# Editing an antibody Fv against the PurS subunit

The binder covers a patch of loops, strands and helices on phosphoribosylformylglycinamidine synthase subunit PurS from a Thermoplasmata archaeon. Every structure, gain and loss described here is a computational estimate rather than a measurement.

Target sequence: MDPTQRTVRIEVRVSLKPGVMDAEAESVEKALGLLAISPTPVVQTARIYDLEFSGVTVEEARRLAQEAVDRLLANPVVHRVSVRADPG

Starting antibody Fv: VH: EVQLVESGGGVVQPGRSLRLSCAASGFTFSDYAMHWVRQAPGKGPEWVAVIDVSGRRKHSADSVKGRFTISRDNSFNTLYLQMNSLGPEDTAVYYCARDLNGEETSSNAFVFDFWGQGTLVTVSS VL: QSVLTQPPSVSGAPGQRVTISCTGSSSNIGAGNSVHWYQQLPGRAPKLLIFDNNKRPSGVPDRFSGSKSGTSASLAITGLQTEDEAYYYCQSFDQDLDDEVFGGGTKVTVL

Here is the predicted structure of the unmutated complex.
């Protein structure tokens, strides 16, 4: 079994909890209005981390991604995090 | 003292629309994200939609996406759910629910710290 | 058919301890997502009972406790009282569905 043939991709999406005002989104909406982008869209911001793991199972990749979220990628007080594996 | 009172439920035919309202009192409504959560007879609750404190950012469950729209009016302390293209699978008691303050929880799952008494929506042919 | 699995019923005599299991999978509880519990008295709305696995909101007696391990969670009720007769639901977040998930509920019967 060639470890380089087992690439597992995990998408980590970090967004603000709905109880937290997304000030960046509101600033972007205002700026788009000033640029005459009409109708002005509703904006939501998020940070995406695309993690590529080699030589691990999907289950282990999910666990490692969750550890990265818990220790580094998100603040659980203000962020809501989605951790998704690509199918297959 | 926190009160959430839903209204607008009723019996409707499949394919019709219905608008629910939720009157909030006893807290600063604009400080909280708000949810709709429904419960079919004999079943567990099912999350339907969330709206942020500003009323601009909204998300809905896949089962209702494109058909249901959550909205709020912070000046009238009222939450709304517009339900279009209703089917029998939408039959449930619909609850207005308050999101717990993020400083009190570190959970990724939403926490519904207060619920109204609900309003029944029945979709029957 | 519920994403989180709960026994349909448990029973106990007054003063006894009962536990309610909530079994999930690697995409929800096993992904490290917290578990919340709600009590629903007959004819009433759900009420938050336990959040973040083991925290009690103000007003919830300490005879209610929660725990989480692996892909499962448990609610324990000690010193069972007649007013505890209700349905109990667990909740978490499922990362594959990108959605809140609930158990089907457990009826607690006080004998």
């Amino acid at each position: 079994m060639d470890p380089t043939q087992r690439t597992v991709r995990i998408e980590v999406r970090v967004s603000l909890k709905p109880g937290v005002m997304d000030a960046e989104a509101e600033s972007v909406e205002k700026a788009l209005g000033l640029l005459a982008i009409s109708p002005t869209p509703v904006v939501q911001t998020a940070r995406i981390y695309d993690l590529e793991f080699s030589g691990v199972t999907v289950e282990e990749a999910r666990r490692l991604a969750q550890e990265a979220v818990d220790r580094l990628l998100a603040n659980p007080v203000v962020h809501r995090v989605s951790v998704r594996a690509d199918p297959g | 003292e926190v009160q959430l009172v839903e209204s607008g439920g009723g019996v409707v035919q499949p394919g019709r629309s219905l608008r629910l309202s939720c009157a909030a009192s006893g807290f600063t409504f604009s400080d909280y994200a708000m949810h709709w959560v429904r419960q079919a007879p004999g079943k567990g609750p099912e999350w339907v939609a969330v709206i942020d404190v500003s009323g601009r950012r909204k998300h809905s469950a896949d089962s209702v996406k494109g058909r249901f729209t959550i909205s709020r009016d912070n000046s009238f302390n009222t939450l709304y759910l517009q339900m279009n293209s209703l089917g029998p699978e939408d039959t449930a008691v619909y609850y207005c629910a308050r999101d717990l303050n993020g400083e009190e929880t570190s959970s990724n799952a939403f926490v519904f710290d207060f619920w109204g008494q609900g309003t029944l929506v029945t979709v029957s042919s | 058919q519920s994403v989180l699995t709960q026994p349909p019923s448990v029973s106990g005599a007054p003063g006894q301890r009962v536990t309610i299991s909530c079994t999930g999978s690697s995409s929800n509880i096993g992904a490290g997502n917290s578990v919340h519990w709600y009590q629903q008295l007959p004819g009433r709305a759900p009420k938050l009972l336990i959040f973040d696995n083991n925290k009690r909101p103000s007003g919830v007696p300490d005879r209610f406790s929660g725990s989480k391990s692996g892909t499962s969670a448990s609610l324990a009720i000690t010193g069972l009282q007649t007013e505890d007769e209700a349905y109990y639901y667990c909740q978490s977040f499922d990362q594959d569905l990108d959605d809140e998930v609930f158990g089907g509920g457990t009826k607690v019967t006080v004998l």

Binder residues carry H: (heavy chain) or L: (light chain), and target residues have no prefix. Numbering is sequential along each chain, not by an antibody scheme.

At the start, the heavy chain surrounds Pro18, and arginines in its CDR-H2 loop pair with Glu26 and Glu29 on a neighbouring helix. CDR-H3 meets Lys17, Pro76 and the strand bearing Arg80 and Val81. CDR-L3 also contacts Arg80 and extends to Arg62 and Gln66.

## Trial 1: H:R57K and H:S107W

In CDR-H2, H:Arg57 lies against Asp22 and Gln44, forms salt bridges with Glu26 and Glu29, and hydrogen-bonds to the Val43 backbone. In CDR-H3, the H:Ser107 backbone bonds to Lys17.

Against the target, the variant is predicted to perform far worse than the starting design, which stays. No reliable pose emerges. Lysine keeps the charge but may not reproduce arginine's spread of hydrogen bonds, and tryptophan may crowd the loop.

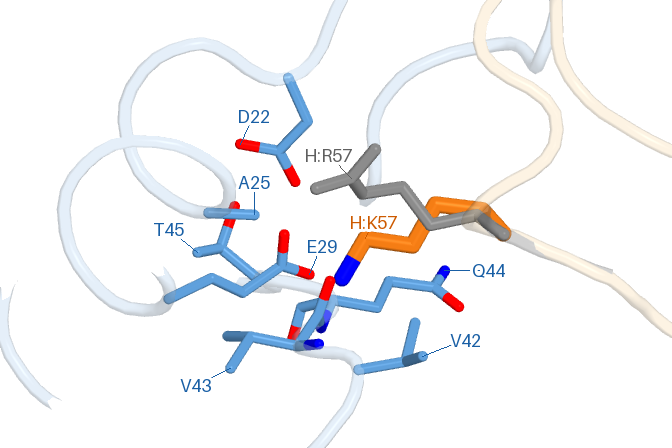
H:R57K overlaid on the earlier pose near Asp22, Glu29 and Gln44, with the old side chain gray, the new one orange and target residues blue. Throughout, dashed lines are the polar contacts of just the one model drawn; the text goes by what most predictions agree on, which may be fewer bonds.

## Trial 2: H:G102S and H:E103D

Both positions are in CDR-H3. H:Gly102 grazes Lys17 and Val77, and H:Glu103 just reaches Val77.

The binder with these edits is expected to underperform the starting design by a wide margin. It cannot be placed with confidence, and such faint original contacts do not explain the loss.

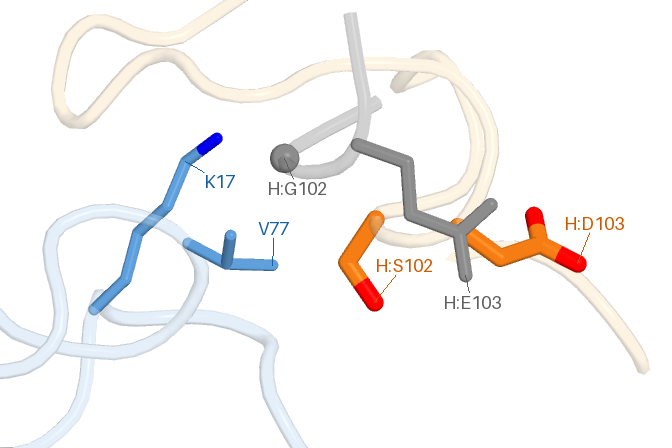
H:G102S and H:E103D beside Lys17 and Val77.

## Trial 3: H:R57H and L:D98Q

Histidine replaces H:Arg57, the partner of Glu26 and Glu29. Glutamine replaces L:Asp98 of CDR-L3, which only brushes Ser82.

Predicted affinity falls sharply relative to the starting design, and the binding geometry is uncertain. Histidine is shorter and mostly neutral, so it probably cannot sustain the arginine's polar network, though the light-chain edit may contribute.

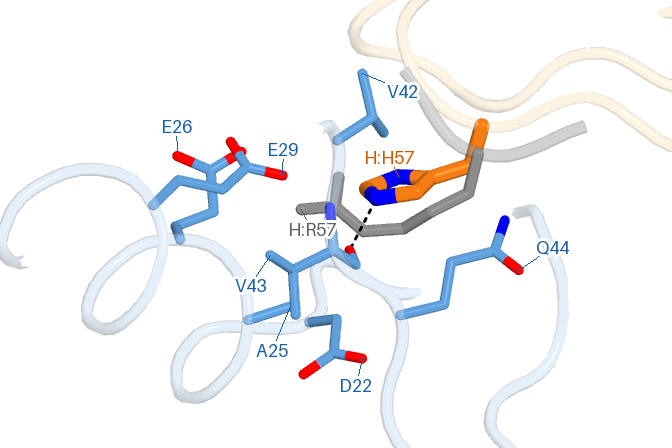
H:R57H near Asp22, Glu26, Glu29 and Gln44.

## Trial 4: H:N108Q and L:F93D

H:Asn108 in CDR-H3 bonds through its backbone to Arg80, rests on Val81 and bonds to that residue's backbone. L:Phe93 in CDR-L3 lies against Arg80.

The computed verdict is a large loss against the starting design, with no dependable pose. Glutamine's extra methylene may push its amide out of register with the strand. Aspartate could attract Arg80, but gives up the ring that supports it.

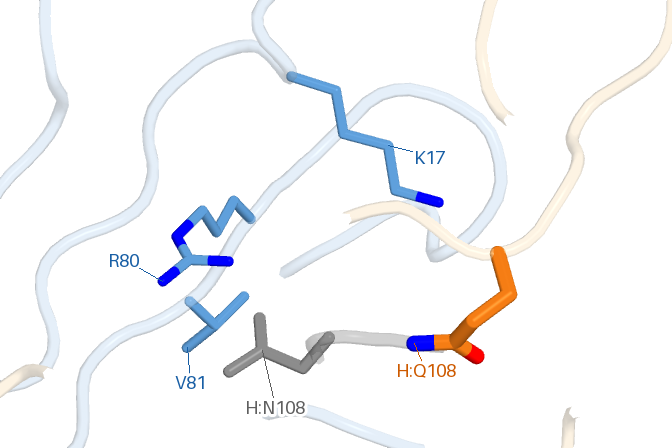
H:N108Q overlaid on the earlier pose, with Lys17, Arg80 and Val81.

## Trial 5: H:G102Y and L:A31T

H:Gly102, in faint contact with Lys17 and Val77, becomes tyrosine. L:Ala31 in CDR-L1, at the fringe of Gln66, becomes threonine.

Modelled engagement with the target fades greatly, so the starting design remains the best design so far. The variant has no convincing placement. Tyrosine may be too bulky here, but its effect cannot be separated from the threonine's.

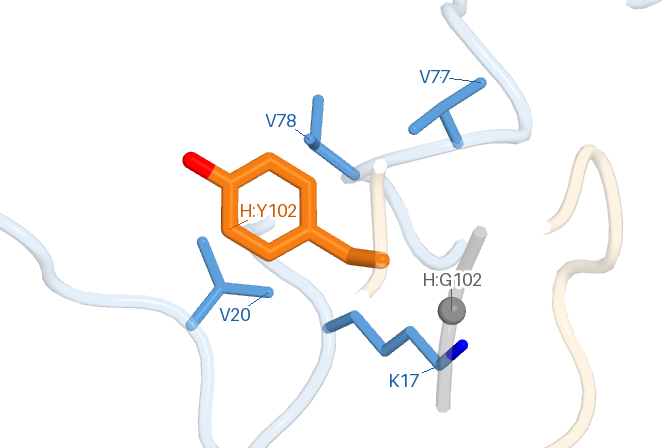
H:G102Y among Lys17, Val20, Val77 and Val78.

## Trial 6: H:S54R and H:G102N

H:Ser54 in CDR-H2 scarcely reaches Glu26, and H:Gly102 offers little to Lys17 or Val77.

This variant is predicted to perform better than the starting design, and both edits are carried forward. H:Arg54 lies along Met21 and Glu26 and forms a salt bridge with the glutamate. H:Asn102 rests on Val20 and hydrogen-bonds to the Val77 backbone. Nearby, H:Arg57 trades its Glu29 and Val43 links for bonds to the backbones of Leu16, Lys17 and Val20.

Either edit could supply the gain. Arginine has the reach and charge for the acidic helix, while asparagine's compact amide may meet the target backbone in a way that serine and tyrosine cannot.

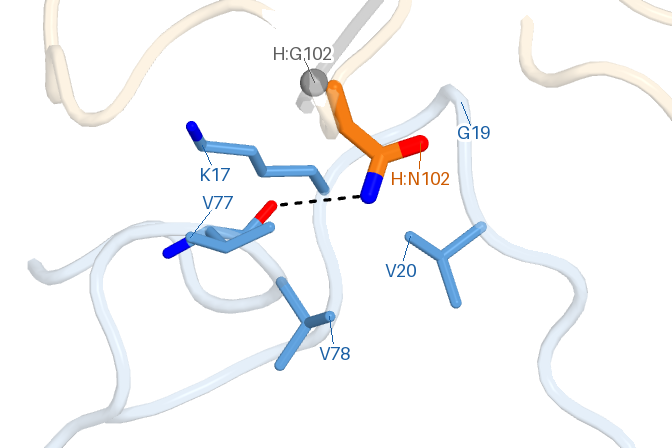
H:G102N with Lys17, Gly19, Val20, Val77 and Val78.

## Trial 7: H:T105I and L:D98V

In the updated design, H:Thr105 of CDR-H3 lightly contacts Lys17, Pro76 and Val77. L:Asp98 skims Ser82 and Arg84.

The edited binder is expected to fall far short of the best design so far. The H:Ile105 backbone bonds to Lys17, while L:Val98 makes no lasting contact. The bonds from H:Asn102 to Val77 and from H:Ser107 to Lys17 disappear, suggesting that CDR-H3 shifts and loses more than it gains.

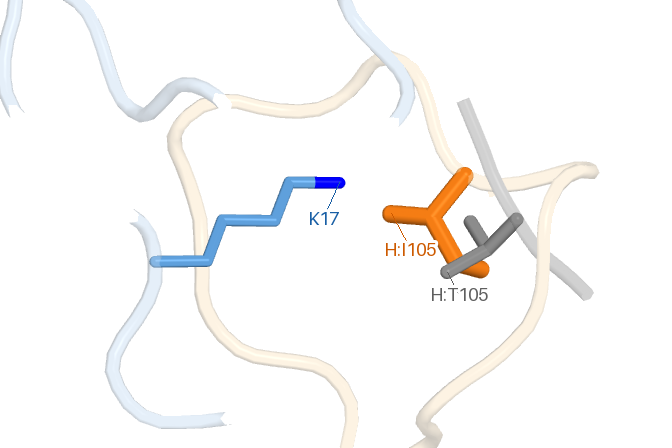
H:T105I beside Lys17.

## Trial 8: H:A33F and H:R54Y

H:Ala33 in CDR-H1 sits against Pro18. H:Arg54 covers Met21 and pairs with Glu26.

Computed affinity drops steeply relative to the best design so far, and no trustworthy pose results. Phenylalanine may overfill the space around Pro18, and tyrosine cannot replace a salt bridge.

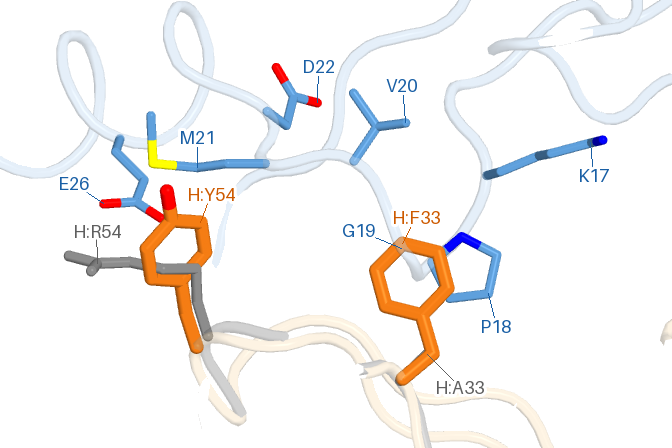
H:A33F and H:R54Y overlaid on the earlier pose, with Pro18, Met21 and Glu26.

## Trial 9: H:R56S and H:E103D

H:Arg56 in CDR-H2 leans on Glu29 and forms a salt bridge with it. H:Glu103 has only marginal contact with Val77.

The predicted verdict is a heavy loss against the best design so far, with the pose unresolved. Removing the charge facing Glu29 is a plausible cause. However, H:E103D also appears in the loss in trial 2, so it cannot be assumed harmless.

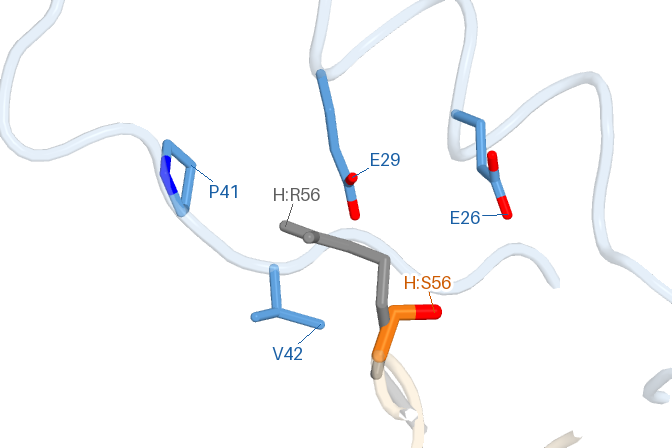
H:R56S overlaid on the earlier pose, near Glu26 and Glu29.

## Trial 10: H:F110G and L:D96G

H:Phe110 in CDR-H3 contacts both Pro18 and Arg80. L:Asp96 in CDR-L3 forms a salt bridge with Arg62.

Engagement is predicted to weaken, and the best design so far stays. H:Gly110 hardly reaches Arg80, and L:Gly96 exchanges the salt bridge for a backbone bond to Arg84. H:Asn101 picks up Lys17 and L:Gln95 bonds to Ser82, but CDR-H3 loses its Pro76 packing and its bonds to Val77 and Val81. The new contacts seem to compensate only partly for the missing ring and charge.

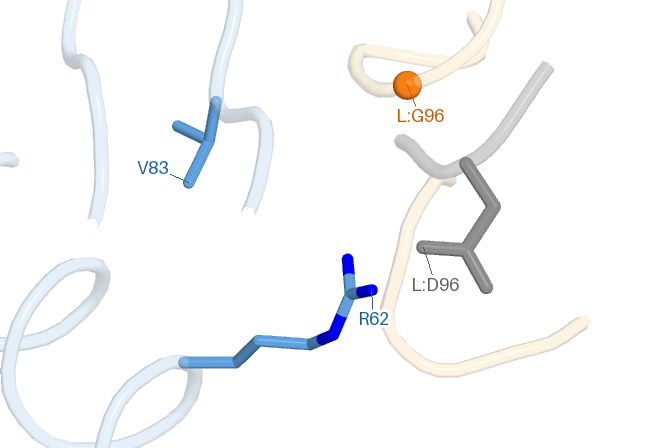
L:D96G with Arg62 and Val83.

## Trial 11: H:V53L and H:F110Y

H:Val53 in CDR-H2 touches Gly19 and Met21 and shares a backbone hydrogen bond with Pro18. H:Phe110 spans Pro18 and Arg80.

Against the target, the variant is modelled to perform better than the best design so far, and both edits are kept. H:Tyr110 preserves the ring's packing and adds a hydrogen bond to Arg80. H:Leu53 retains only the Gly19 contact. The contacts point to the tyrosine hydroxyl as the likelier benefit, although no variant isolates it.

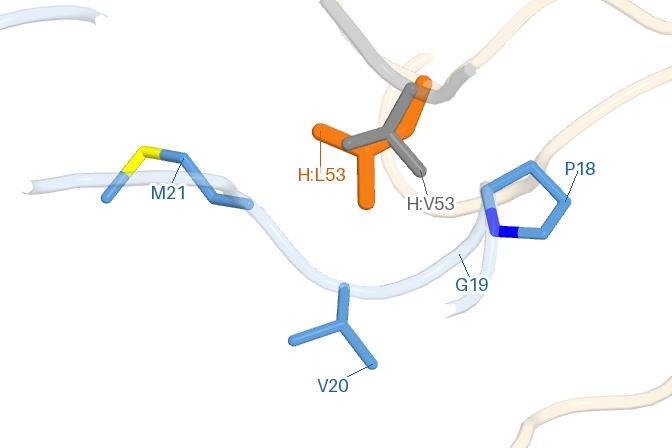
H:V53L alongside Pro18, Gly19, Val20 and Met21.

## Trial 12: H:S107T and L:F93I

H:Ser107 bonds through its backbone to Lys17, and the L:Phe93 ring flanks Arg80.

The binder with these edits is predicted to underperform the best design so far severely. H:Thr107 leaves Lys17 for packing against Pro76 and a backbone bond with Val81. L:Ile93 only grazes Arg80, H:Asn102 loses its Val77 bond, and L:Gln95 gains contact with Val83. Threonine's branch may reposition CDR-H3, while isoleucine lacks the flat face that suits an arginine.

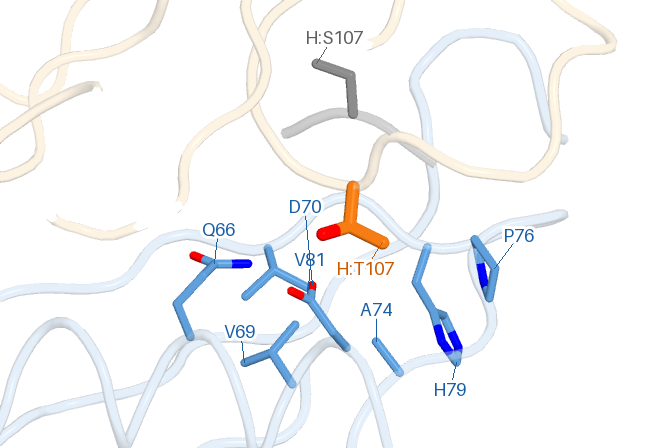
H:S107T near Pro76, His79 and Val81, with the old binder overlaid on the new pose.

## Trial 13: H:H59D and L:D96G

H:His59 in CDR-H2 hydrogen-bonds to Gln44, and L:Asp96 pairs with Arg62.

Expected affinity is much lower than for the best design so far, and no clear binding mode appears. A variant containing L:D96G keeps a pose in trial 10, which casts suspicion on H:H59D, though the backgrounds differ. Aspartate may miss Gln44 and bring unfavourable charge toward the acidic patch.

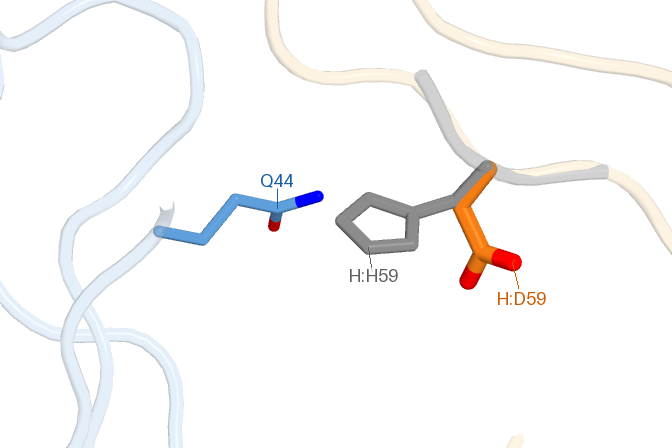
H:H59D overlaid on the earlier pose, beside Gln44.

## Trial 14: H:N108G and H:Y110D

H:Asn108 and H:Tyr110 both rest against Arg80 and hydrogen-bond to it. The asparagine also holds the Val81 backbone, and the tyrosine covers Pro18.

The computed verdict is a large loss against the best design so far. H:Asp110 forms a salt bridge with Arg80 but leaves Pro18, and H:Gly108 merely brushes Lys17 and Arg80. H:Arg56 and L:Gln95 gain contacts, while the links from H:His59 to Gln44 and from L:Asp96 to Arg62 vanish. A new charge pair apparently cannot repay the lost packing and hydrogen bonds.

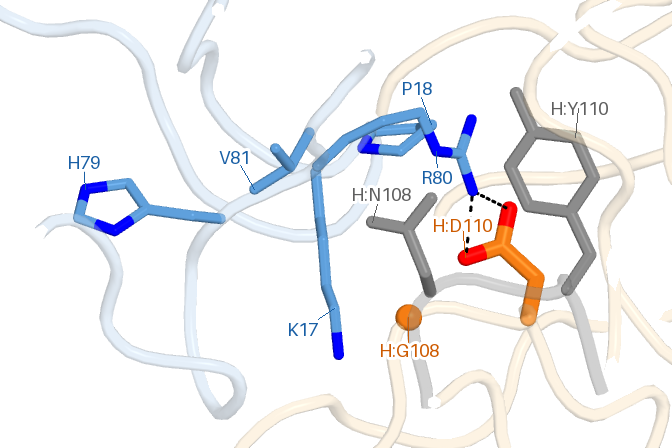
H:N108G and H:Y110D with Lys17, Pro18, Arg80 and Val81.

## Trial 15: H:R57Q and H:S106L

H:Arg57 now bonds to the Leu16 and Val20 backbones and lies against Asp22 and Gln44. H:Ser106 in CDR-H3 sits on Pro76.

Predicted engagement fades drastically compared with the best design so far, leaving no credible pose. Glutamine, like lysine and histidine, lacks the guanidinium group that this site may need. Leucine could also crowd Pro76.

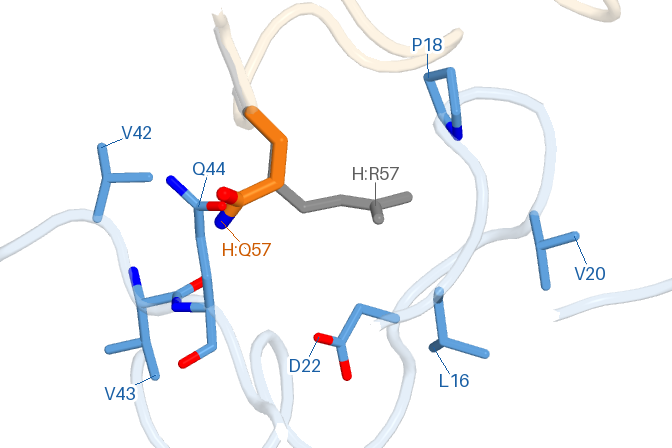
H:R57Q overlaid on the earlier pose, near Leu16, Val20, Asp22 and Gln44.

## The final design and what the target wants

The best design overall comes from trial 11 and carries H:V53L, H:S54R, H:G102N and H:F110Y. It is predicted to bind far better than the start, with a confidently modelled interface.

Final sequence: VH: EVQLVESGGGVVQPGRSLRLSCAASGFTFSDYAMHWVRQAPGKGPEWVAVIDLRGRRKHSADSVKGRFTISRDNSFNTLYLQMNSLGPEDTAVYYCARDLNNEETSSNAYVFDFWGQGTLVTVSS VL: QSVLTQPPSVSGAPGQRVTISCTGSSSNIGAGNSVHWYQQLPGRAPKLLIFDNNKRPSGVPDRFSGSKSGTSASLAITGLQTEDEAYYYCQSFDQDLDDEVFGGGTKVTVL

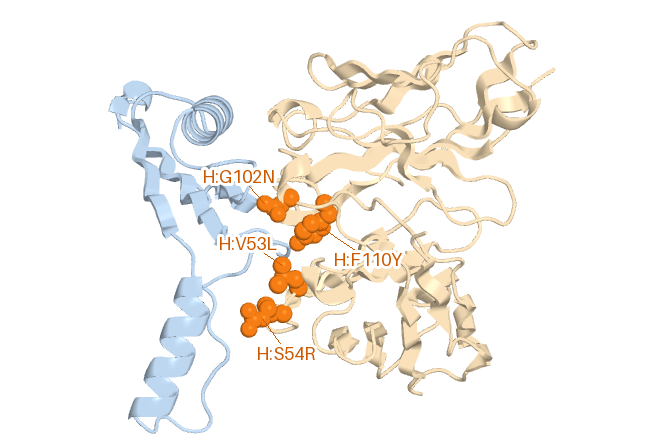
The whole final complex, with the target pale blue, the binder pale orange and the side chains that differ from the start as orange spheres.

Because edits come in pairs, preferences at single positions are inferences. The predictions favor an interface built around Pro18 and Arg80. Compact H:Ala33, H:Val50 and H:Asp52 enclose the proline, with H:Leu53 on neighbouring Gly19. An aromatic ring at H:110, preferably tyrosine, spans Pro18 and Arg80, while L:Phe93 and L:Glu100 offer that arginine another ring and a countercharge.

On the flanks, they favor complementary charge: arginines at H:54 and H:56 for Glu26 and Glu29, and L:Asp96 for Arg62. Exposed target backbone suits hydrogen-bonding side chains of matching length, namely H:Arg57 for Leu16 and Val20, H:Asn102 for Val77 and H:Asn108 for Val81. H:His59 supplies a partner for Gln44.

The predictions argue against replacing H:Arg57, adding bulk at H:33, H:106 or H:107, placing an acid at H:59, or removing the rings beside Arg80. They favor adding well-placed polar contacts while keeping the packing around Pro18 and Arg80.